Designing an antibody Fv against a plasmid stabilization protein

The target is a plasmid stabilization system protein from Pseudomonadota. Its sequence is: MAKIGFSPKSRQDLLDIGDYIAKDNRANARRFVAKLMEQCQRIGNAPMGYVSRDDLAQGLRMAALERYVIFFRVIDNTVRIERVLHGARNLPAILERDGEDSAD

The site is a largely helical surface that includes R11 and L14 and much of the stretch from D24 to Q41. The binder is an antibody Fv, with residues labelled heavy or light and numbered sequentially along each chain. Residues without a chain label belong to the target.

The starting design is: VH: EVQLQQSGPGLVKPSQTLSLTCAISGDPINKLLLDWNWIRQSPSRGLEWLGRTYEMLSFFNDYAVSVKSRITINPDTSKNQFSLQLNSVTPEDTAVYYCARENIGGDDDDDDGGIDVWGQGTMVTVSS VL: QAVVTQPASVSGSPGQSITISCTGTSSDVGRLNYVSWYQQHPGKAPKLIIYEVSKRASGISYRFSGSKSGNTASLTISGLQAEDEANYYCSSDDSGMSFGGGTKVTVL

A model of the two together, with the target as the first chain:
Amino acid sequence: MAKIGFSPKSRQDLLDIGDYIAKDNRANARRFVAKLMEQCQRIGNAPMGYVSRDDLAQGLRMAALERYVIFFRVIDNTVRIERVLHGARNLPAILERDGEDSAD
Amino acid sequence: EVQLQQSGPGLVKPSQTLSLTCAISGDPINKLLLDWNWIRQSPSRGLEWLGRTYEMLSFFNDYAVSVKSRITINPDTSKNQFSLQLNSVTPEDTAVYYCARENIGGDDDDDDGGIDVWGQGTMVTVSS
Amino acid sequence: QAVVTQPASVSGSPGQSITISCTGTSSDVGRLNYVSWYQQHPGKAPKLIIYEVSKRASGISYRFSGSKSGNTASLTISGLQAEDEANYYCSSDDSGMSFGGGTKVTVL
């Protein structure tokens, strides 16, 4: 099983998701963030079984939970969670900005 | 089999800091979907929630508005315990203090929710 | 913080049913979220009875039931027994936890 790590942006994504849901229901926010983290752990069981999204960024793979998309890369024997984003957002634009930030 | 064991002094002078510790056995303090609470009880105010600490990627604290300026709750993963510090106490802070585990539970989880494990209680008197 | 209120006391005879109310305040802060109920006998720590409005905690008698309508949660104790004489507290957890003032149940 591959180890799971969270990028700084993915950590902030999870906190932002939690804060958004907590406006209405704190316990549901806690439960949903836990579901996202559990899905991230399941990626570690078979990371190469998830769809490639090289069209969005080199080496990128994707998993989903409900309306959210989990983007990750496999680096050695480690899964790095890159972003956790609502599927309705402009994902290509967000990921393009991530690439520009890293290049700077 | 989760147990909470409280320790700390039962007498504190006015203007000083009240300090209590809650040792946890049976669960790690950083287990997901658990909140670790401090609650106090007095005849005049009944049960009063003071605050909690919990882990979600890192430890967070929520404090009751009434004590937010004076309270600190510190988790300690290495000792598997959490503490309460309440600064600038007055006789109105006299109460029985409890630490307590709150189980949030998941949609697919059969575990109980709510505050399901309580410490034994510590009577703290604030007096000269 | 949400504010919740309870009646100071409720009484009933053995075998009867009683209901304890827990009412939140206005819509800005008084929403009842994740209502729980606790029983406390003298000298003891509170004991969880009901969580998430209507779910019984493990080991709790089916005589205890919870419900919610509008801005009021209710705890009902059917088949009232002497050992049910205790203080009962509701709680609501919104952006922080609030306890009601407690209700003393007397078994006549």
């Amino acid at each position: 099983m591959a180890k799971i790590g969270f990028s700084p942006k993915s950590r902030q994504d999870l906190l932002d998701i939690g804060d958004y849901i907590a406006k209405d229901n704190r316990a549901n926010a806690r439960r949903f963030v836990a579901k996202l983290m559990e899905q991230c752990q399941r990626i570690g069981n078979a990371p190469m079984g998830y769809v490639s999204r090289d069209d969005l960024a080199q080496g990128l793979r994707m998993a989903a939970l409900e309306r959210y998309v989990i983007f990750f890369r496999v680096i050695d024997n480690t899964v790095r969670i890159e972003r956790v984003l609502h599927g309705a957002r402009n994902l290509p634009a967000i990921l393009e900005r991530d690439g520009e930030d890293s290049a700077d | 089999e989760v147990q909470l064991q409280q320790s700390g002094p039962g007498l504190v002078k006015p203007s000083q800091t009240l300090s209590l510790t809650c040792a946890i056995s049976g669960d790690p303090i950083n287990k997901l979907l658990l909140d670790w609470n401090w609650i106090r009880q007095s005849p005049s105010r009944g049960l009063e929630w003071l605050g909690r600490t919990y882990e979600m990627l890192s430890f967070f604290n929520d404090y009751a508005v009434s004590v937010k300026s004076r309270i600190t709750i510190n988790p300690d993963t290495s000792k598997n315990q959490f503490s309460l510090q309440l600064n600038s106490v007055t006789p109105e802070d006299t109460a029985v203090y409890y630490c307590a585990r709150e189980n949030i539970g998941g949609d697919d989880d059969d575990d109980d929710g709510g505050i399901d494990v309580w410490g034994q209680g510590t009577m703290v008197t604030v007096s000269s | 913080q949400a504010v919740v209120t309870q009646p100071a006391s409720v009484s009933g005879s053995p075998g009867q049913s009683i209901t304890i109310s827990c009412t939140g305040t206005s819509s800005d802060v008084g929403r009842l979220n994740y209502v729980s109920w606790y029983q406390q006998h003298p000298g003891k720590a509170p004991k969880l009875i009901i969580y998430e409005v209507s779910k019984r905690a493990s080991g709790i008698s089916y005589r205890f039931s919870g419900s919610k309508s509008g801005n009021t949660a209710s705890l009902t104790i059917s088949g009232l027994q002497a050992e049910d004489e205790a203080n009962y507290y509701c709680s609501s957890d919104d952006s922080g936890m609030s306890f009601g003032g407690g209700t003393k149940v007397t078994v006549l």

All structures and effects on binding described here come from computation, not experiment. Each variant is made from and compared with the template, meaning the best design so far.

How is predicted binding affected by heavy L32Y? Negatively. The leucine, in CDR-H1, rests against the target's M37, a natural hydrophobic pairing. With tyrosine the complex has no reliable pose, so one can only infer that the larger ring is poorly accommodated in this template.

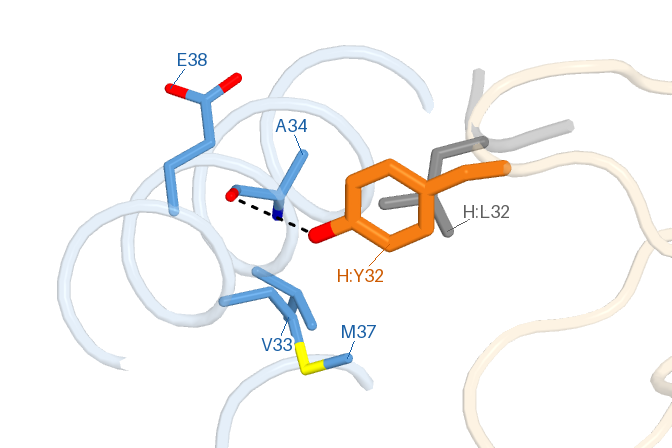
Heavy L32Y is shown near V33, A34, M37 and E38, with the old side chain gray, the new one orange and the target's residues blue. Only one of the repeated predictions is pictured each time, with dashes for its possible hydrogen bonds; the text goes by what most predictions agree on, which may be fewer bonds.

Is complex formation favoured or disfavoured by light D93I? Strongly disfavoured, according to the model. This CDR-L3 aspartate only grazes R26, and the isoleucine variant cannot be placed with confidence. So slight a contact does not explain the loss, though removing a negative charge near an arginine-rich surface may contribute.

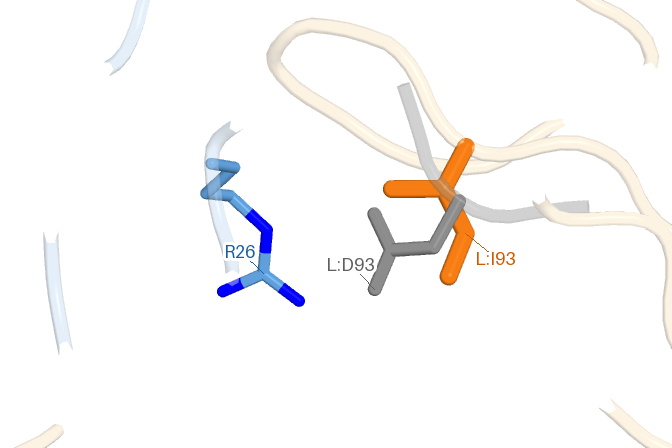
Light D93I is shown with the target's R26.

How, does heavy F60W change binding? It is predicted to erode binding severely. The CDR-H2 phenylalanine lies against L15. Tryptophan is also aromatic, but it is bulkier and carries a polar NH, and may not fit the same space. No dependable pose is available to confirm this.

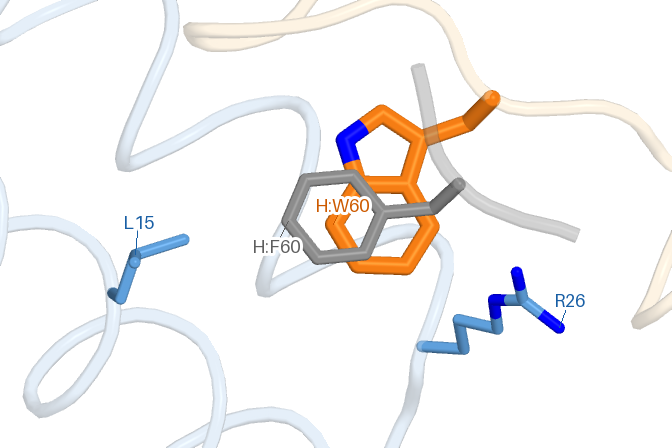
Heavy F60W is shown with the target's L15 and R26.

Is binding impaired by heavy I104R? Yes, the prediction is that it is badly impaired. The CDR-H3 isoleucine nestles against A27 and R30, with a backbone hydrogen bond to R31. The variant's pose is uncertain, but a positive charge beside these target arginines would plausibly be repelled.

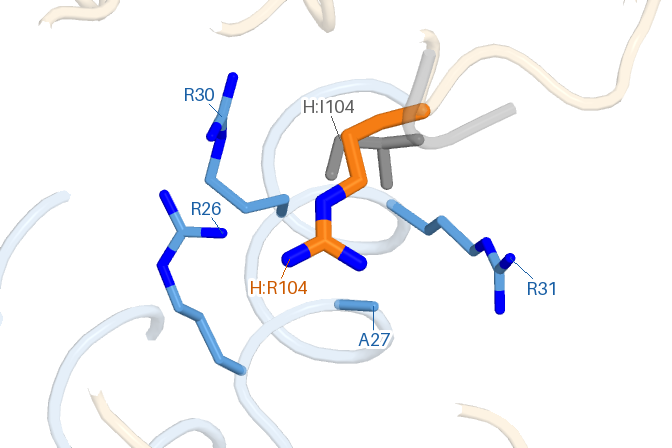
Heavy I104R, laid onto the earlier design's pose, is shown with R26, A27, R30 and R31.

Is predicted binding increased, decreased or unchanged by heavy Y54F + L57P + F60L? Decreased. In the template's CDR-H2, heavy Y54 leans on R30, heavy L57 touches R11, L14, L15 and M37, and heavy F60 meets L15. The substitutions respectively remove a hydroxyl, constrain the backbone and take away an aromatic ring. The resulting pose is unreliable, and the loss cannot be assigned to any one of them.

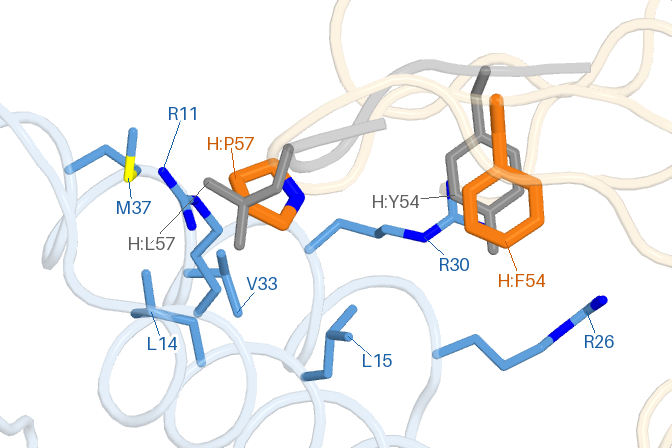
Heavy L57P and Y54F are shown with R11, L14, L15, R26, R30, V33 and M37.

How does computed binding respond to heavy D35Y? Very negatively. The CDR-H1 aspartate forms salt bridges with R26 and R30. Tyrosine cannot form these, and the model finds no convincing arrangement for the complex. Lost charge, added bulk or both could be responsible.

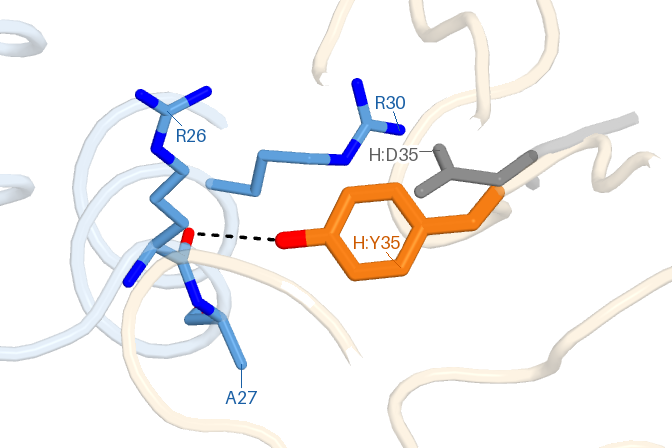
Heavy D35Y is shown with the target's R26, A27 and R30.

Is complex formation favoured or disfavoured by heavy D35S? It is predicted to be strongly disfavoured. Serine also gives up the salt bridges to R26 and R30, and again no firm pose emerges. Since a small neutral residue fares badly just as a large one does, the missing charge is the likelier cause.

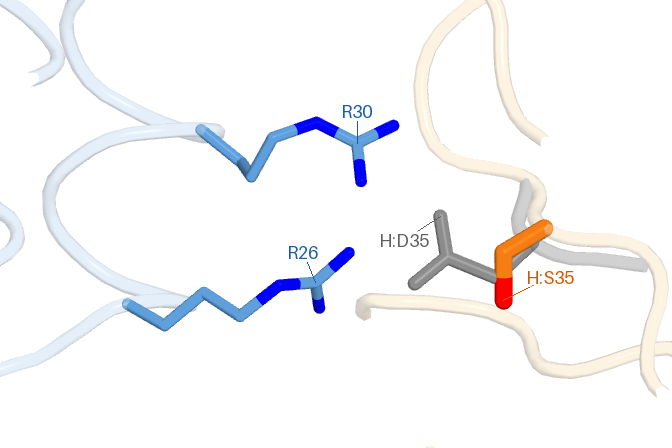
Heavy D35S, laid onto the earlier design's pose, is shown with R26 and R30.

What does heavy L57T do to binding? It erodes modelled binding. Leucine reaches a patch formed by L14, L15, M37 and the side chain of R11. Threonine is shorter and partly polar, so it probably covers this mostly greasy surface less well, although its own placement is uncertain.

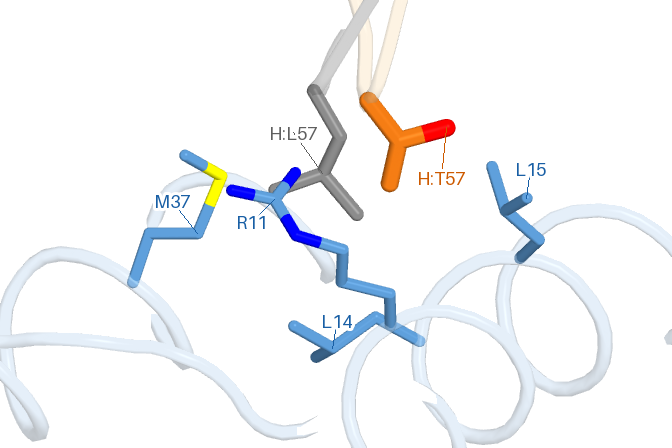
Heavy L57T, laid onto the earlier design's pose, is shown with R11, L14, L15 and M37.

Is binding impaired by heavy D35E? Not at all; predicted binding is enhanced. Glutamate keeps the salt bridges that aspartate makes with R26 and R30. The partners are the same, so the gain may come from an extra methylene letting the carboxylate meet them more comfortably. Together with the tyrosine and serine results, this points to a need for an acid here. This variant becomes the template.

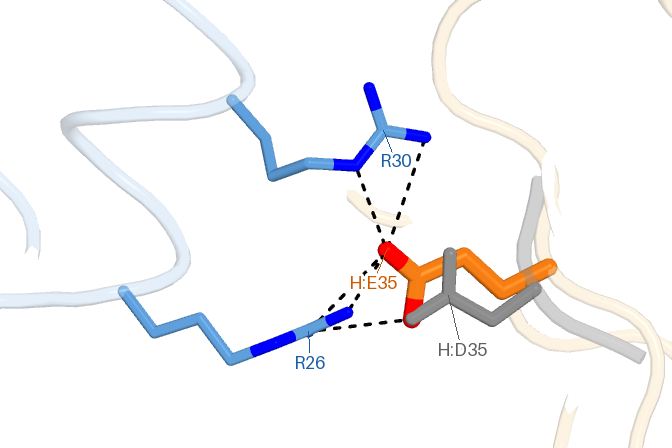
Heavy D35E is shown with the target's R26 and R30.

Does heavy M56R increase binding, decrease it or leave it unchanged? It increases it, by the model's estimate. The CDR-H2 methionine touches only V33. Arginine stretches across V33, A34 and M37 and hydrogen bonds to the backbone of R30. Elsewhere, heavy L32 gains contact with E38, heavy R52 meets R30, and light D94 makes a backbone-to-backbone hydrogen bond with A27. A positive residue can apparently suit this basic site when its stem lies on nonpolar surface and its tip finds an acceptor. The substitution is carried forward.

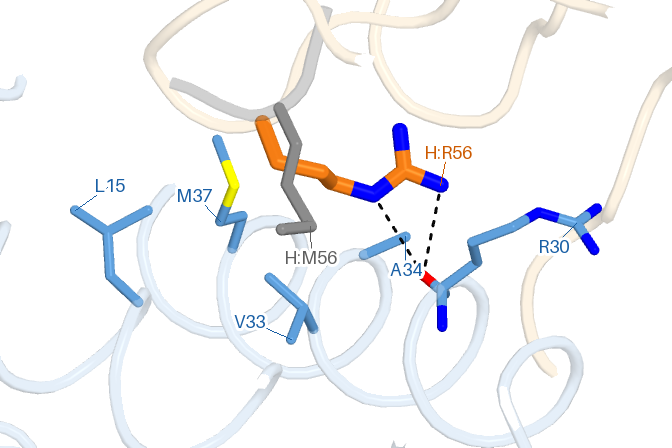
Heavy M56R is shown with L15, R30, V33, A34 and M37.

How is predicted binding affected by heavy L32Y + light S95D? Positively. Heavy L32 now touches A34, M37 and E38, whereas the tyrosine sits against M37 and Q41. In CDR-L3, a serine that scarcely reaches R26 becomes an aspartate that lies against it and forms a salt bridge. Meanwhile heavy D62 loses its own bridge to R26, heavy L33 gains contact with K35, heavy E35 settles against R30, and heavy R56 comes near R30's like charge.

Heavy L32Y alone was unfavourable in the starting design. The new salt bridge may outweigh a cost, or the altered template may suit tyrosine better; this variant cannot separate the two. Both substitutions enter the template.

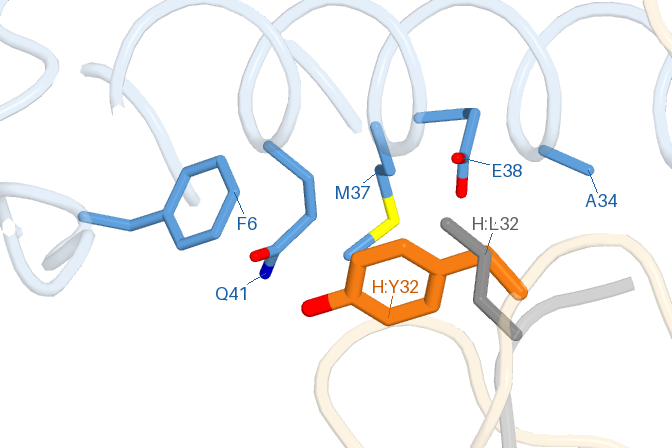
Heavy L32Y is shown with F6, A34, M37, E38 and Q41.

Is complex formation favoured or disfavoured by heavy I104L? Neither; it is essentially unaffected in the model. Isoleucine in this template touches R31 and A34. Leucine retains only R31, while heavy E102 gains a salt bridge with R30. The position seems to accept either aliphatic shape, in contrast to the earlier arginine. The template keeps isoleucine.

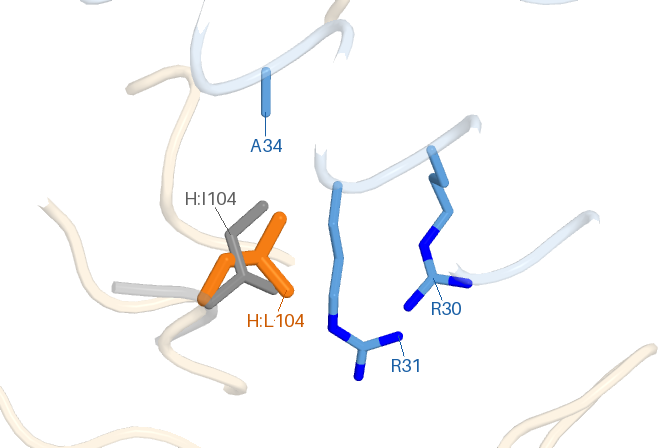
Heavy I104L is shown with the target's R30, R31 and A34.

How, briefly, does light N33D change binding? It leaves predicted binding about as it is. The CDR-L1 asparagine has no lasting contact with the target, and aspartate adds a hydrogen bond to N25. Such a bond may do little more than replace one with water. The substitution is not kept.

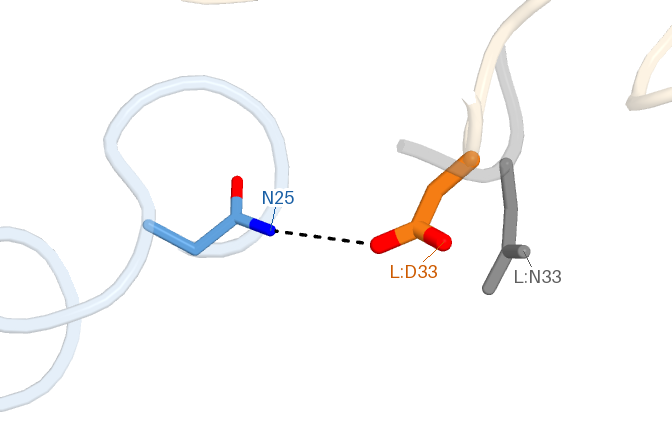
Light N33D is shown with the target's N25.

Is binding impaired by heavy R56Q? Yes, computed binding is severely impaired. Despite its nearness to R30's positive charge, the arginine bonds to that residue's backbone and covers V33, A34 and M37. The glutamine variant has no trustworthy pose. Glutamine offers neither arginine's reach nor the original methionine's hydrophobicity, which may be why it suits this spot poorly.

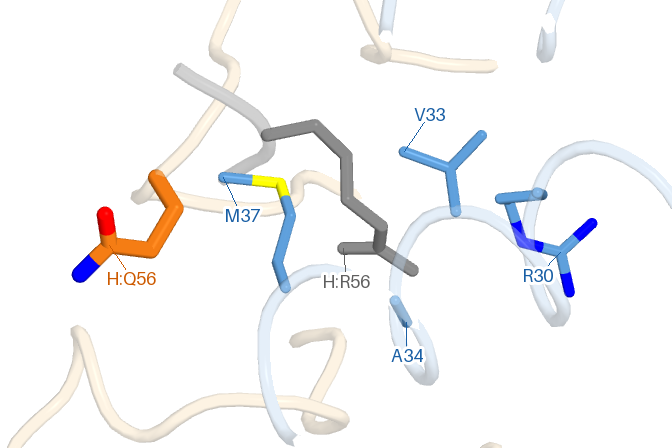
Heavy R56Q, laid onto the earlier design's pose, is shown with R30, V33, A34 and M37.

Is predicted binding increased, decreased or unchanged by heavy D109E? Essentially unchanged. Neither acid at this CDR-H3 position holds a steady contact with the target. Lengthening an acidic side chain seems to offer little when it engages no partner, and the template stays as it is.

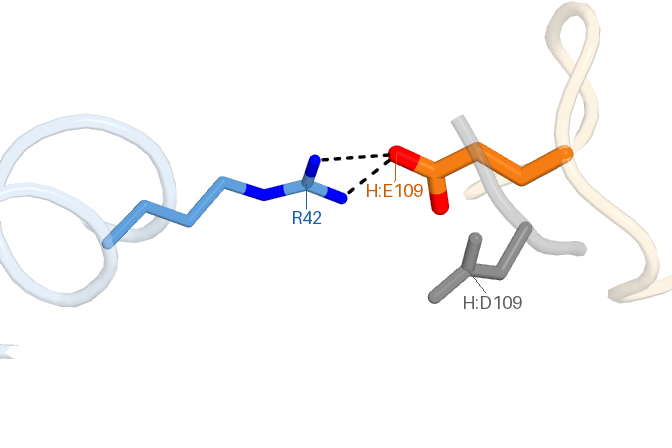
Heavy D109E is shown with the target's R42.

How is binding affected by heavy E55L + heavy F59W + light D93E? Positively, in the prediction. The two CDR-H2 positions have no persistent target contact before or after. Light D93, which by now forms salt bridges with R30 and R31, becomes a glutamate that keeps the R30 bridge and rests against A27. Heavy E102 also gains a bridge to R30. The visible changes involve the acids around R30, but the heavy substitutions could act by shaping their loop, so none can be credited alone. All three are carried forward.

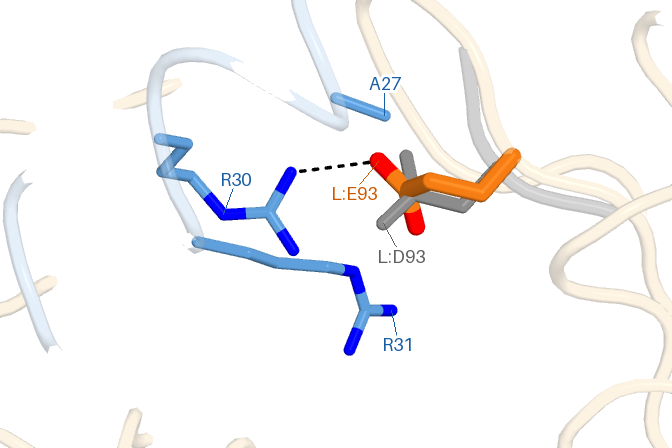
Light D93E is shown with the target's A27, R30 and R31.

Is complex formation favoured or disfavoured by heavy Y32D + heavy Y54P + light E93D? Strongly disfavoured, as modelled. Heavy Y32 lies against M37 and Q41, heavy Y54 against R30, and light E93 touches A27 while pairing with R30. The variant's pose is unresolved. Light D93 served in earlier templates, so suspicion falls more on the lost rings, an acid placed near E38 and a proline in CDR-H2, though none is tested separately.

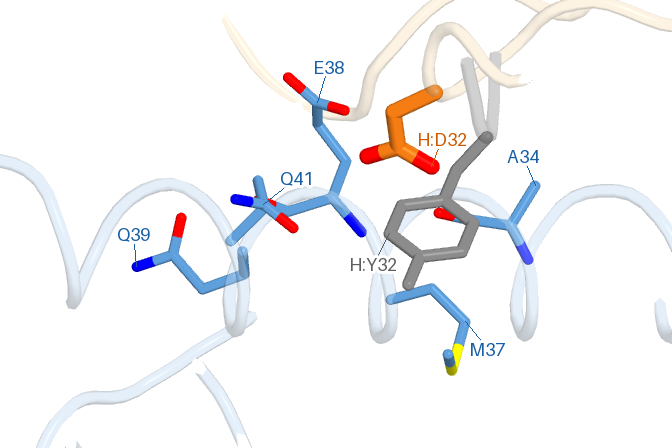
Heavy Y32D, laid onto the earlier design's pose, is shown with A34, M37, E38, Q39 and Q41.

What do heavy Y32K + heavy L33V + light D95K do to binding? They are predicted to erode it greatly. Heavy K32 keeps the tyrosine's contact with M37 and adds a backbone hydrogen bond with E38, but loses Q41. Heavy L33 spans A34, K35 and E38, whereas the smaller valine reaches only E38. Light K95 still touches R26, but a salt bridge has become a meeting of like charges. Heavy R56 also loses M37, and new contacts from heavy I104 to A34 and heavy D107 to R42, the latter including a salt bridge, do not compensate. Charge reversal and thinner packing are both plausible causes.

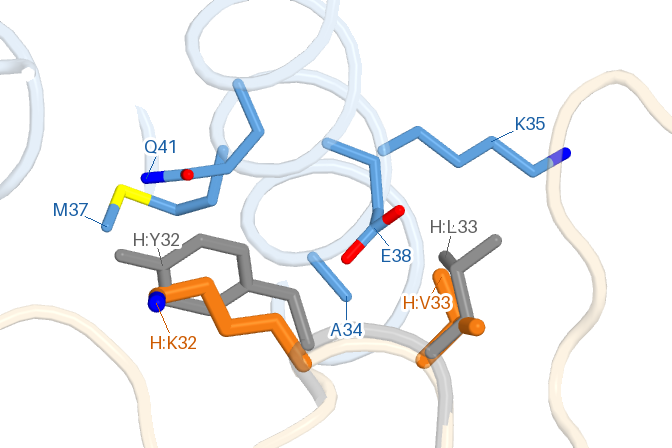
Heavy Y32K and L33V are shown with A34, K35, M37, E38 and Q41.

The best design overall carries heavy L32Y + D35E + E55L + M56R + F59W and light D93E + S95D. Its modelled interface is confident, and its predicted binding is far better than that of the start.

Its sequence is: VH: EVQLQQSGPGLVKPSQTLSLTCAISGDPINKYLLEWNWIRQSPSRGLEWLGRTYLRLSWFNDYAVSVKSRITINPDTSKNQFSLQLNSVTPEDTAVYYCARENIGGDDDDDDGGIDVWGQGTMVTVSS VL: QAVVTQPASVSGSPGQSITISCTGTSSDVGRLNYVSWYQQHPGKAPKLIIYEVSKRASGISYRFSGSKSGNTASLTISGLQAEDEANYYCSSEDDGMSFGGGTKVTVL

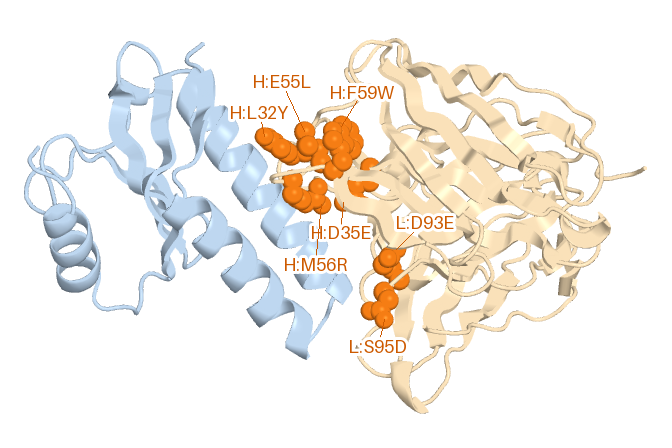
The whole final complex is shown with the target pale blue, the binder pale orange and the side chains that differ from the start as orange spheres.

The predictions favour a binder that meets this target's basic residues with well-placed acids. R30 is the hub, pairing with heavy E35, heavy E102 and light E93 while heavy Y54 lies against it. Heavy E102 also pairs with R31, light D95 with R26, and heavy D107 with K35. The evidence is clearest at heavy 35, where glutamate is preferred to aspartate and both neutral replacements fare badly.

The neighbouring surface favours side chains with substantial nonpolar reach: leucine at heavy 57 over F6, R11, L14 and M37, isoleucine or leucine at heavy 104 beside R31, and arginine at heavy 56, lying along the helix and bonding to its backbone. Heavy L33, heavy Y32 and light Y34 extend the contact, although the benefit of heavy Y32 itself is unproven.

The predictions argue against removing the acid at heavy 35 or light 93, putting shorter polar residues at heavy 56 or 57, enlarging heavy F60 to tryptophan, and introducing positive charge at heavy 104 or, less certainly, light 95. The conservative changes tried at light 33 and heavy 109, outside the main contacts, offer little.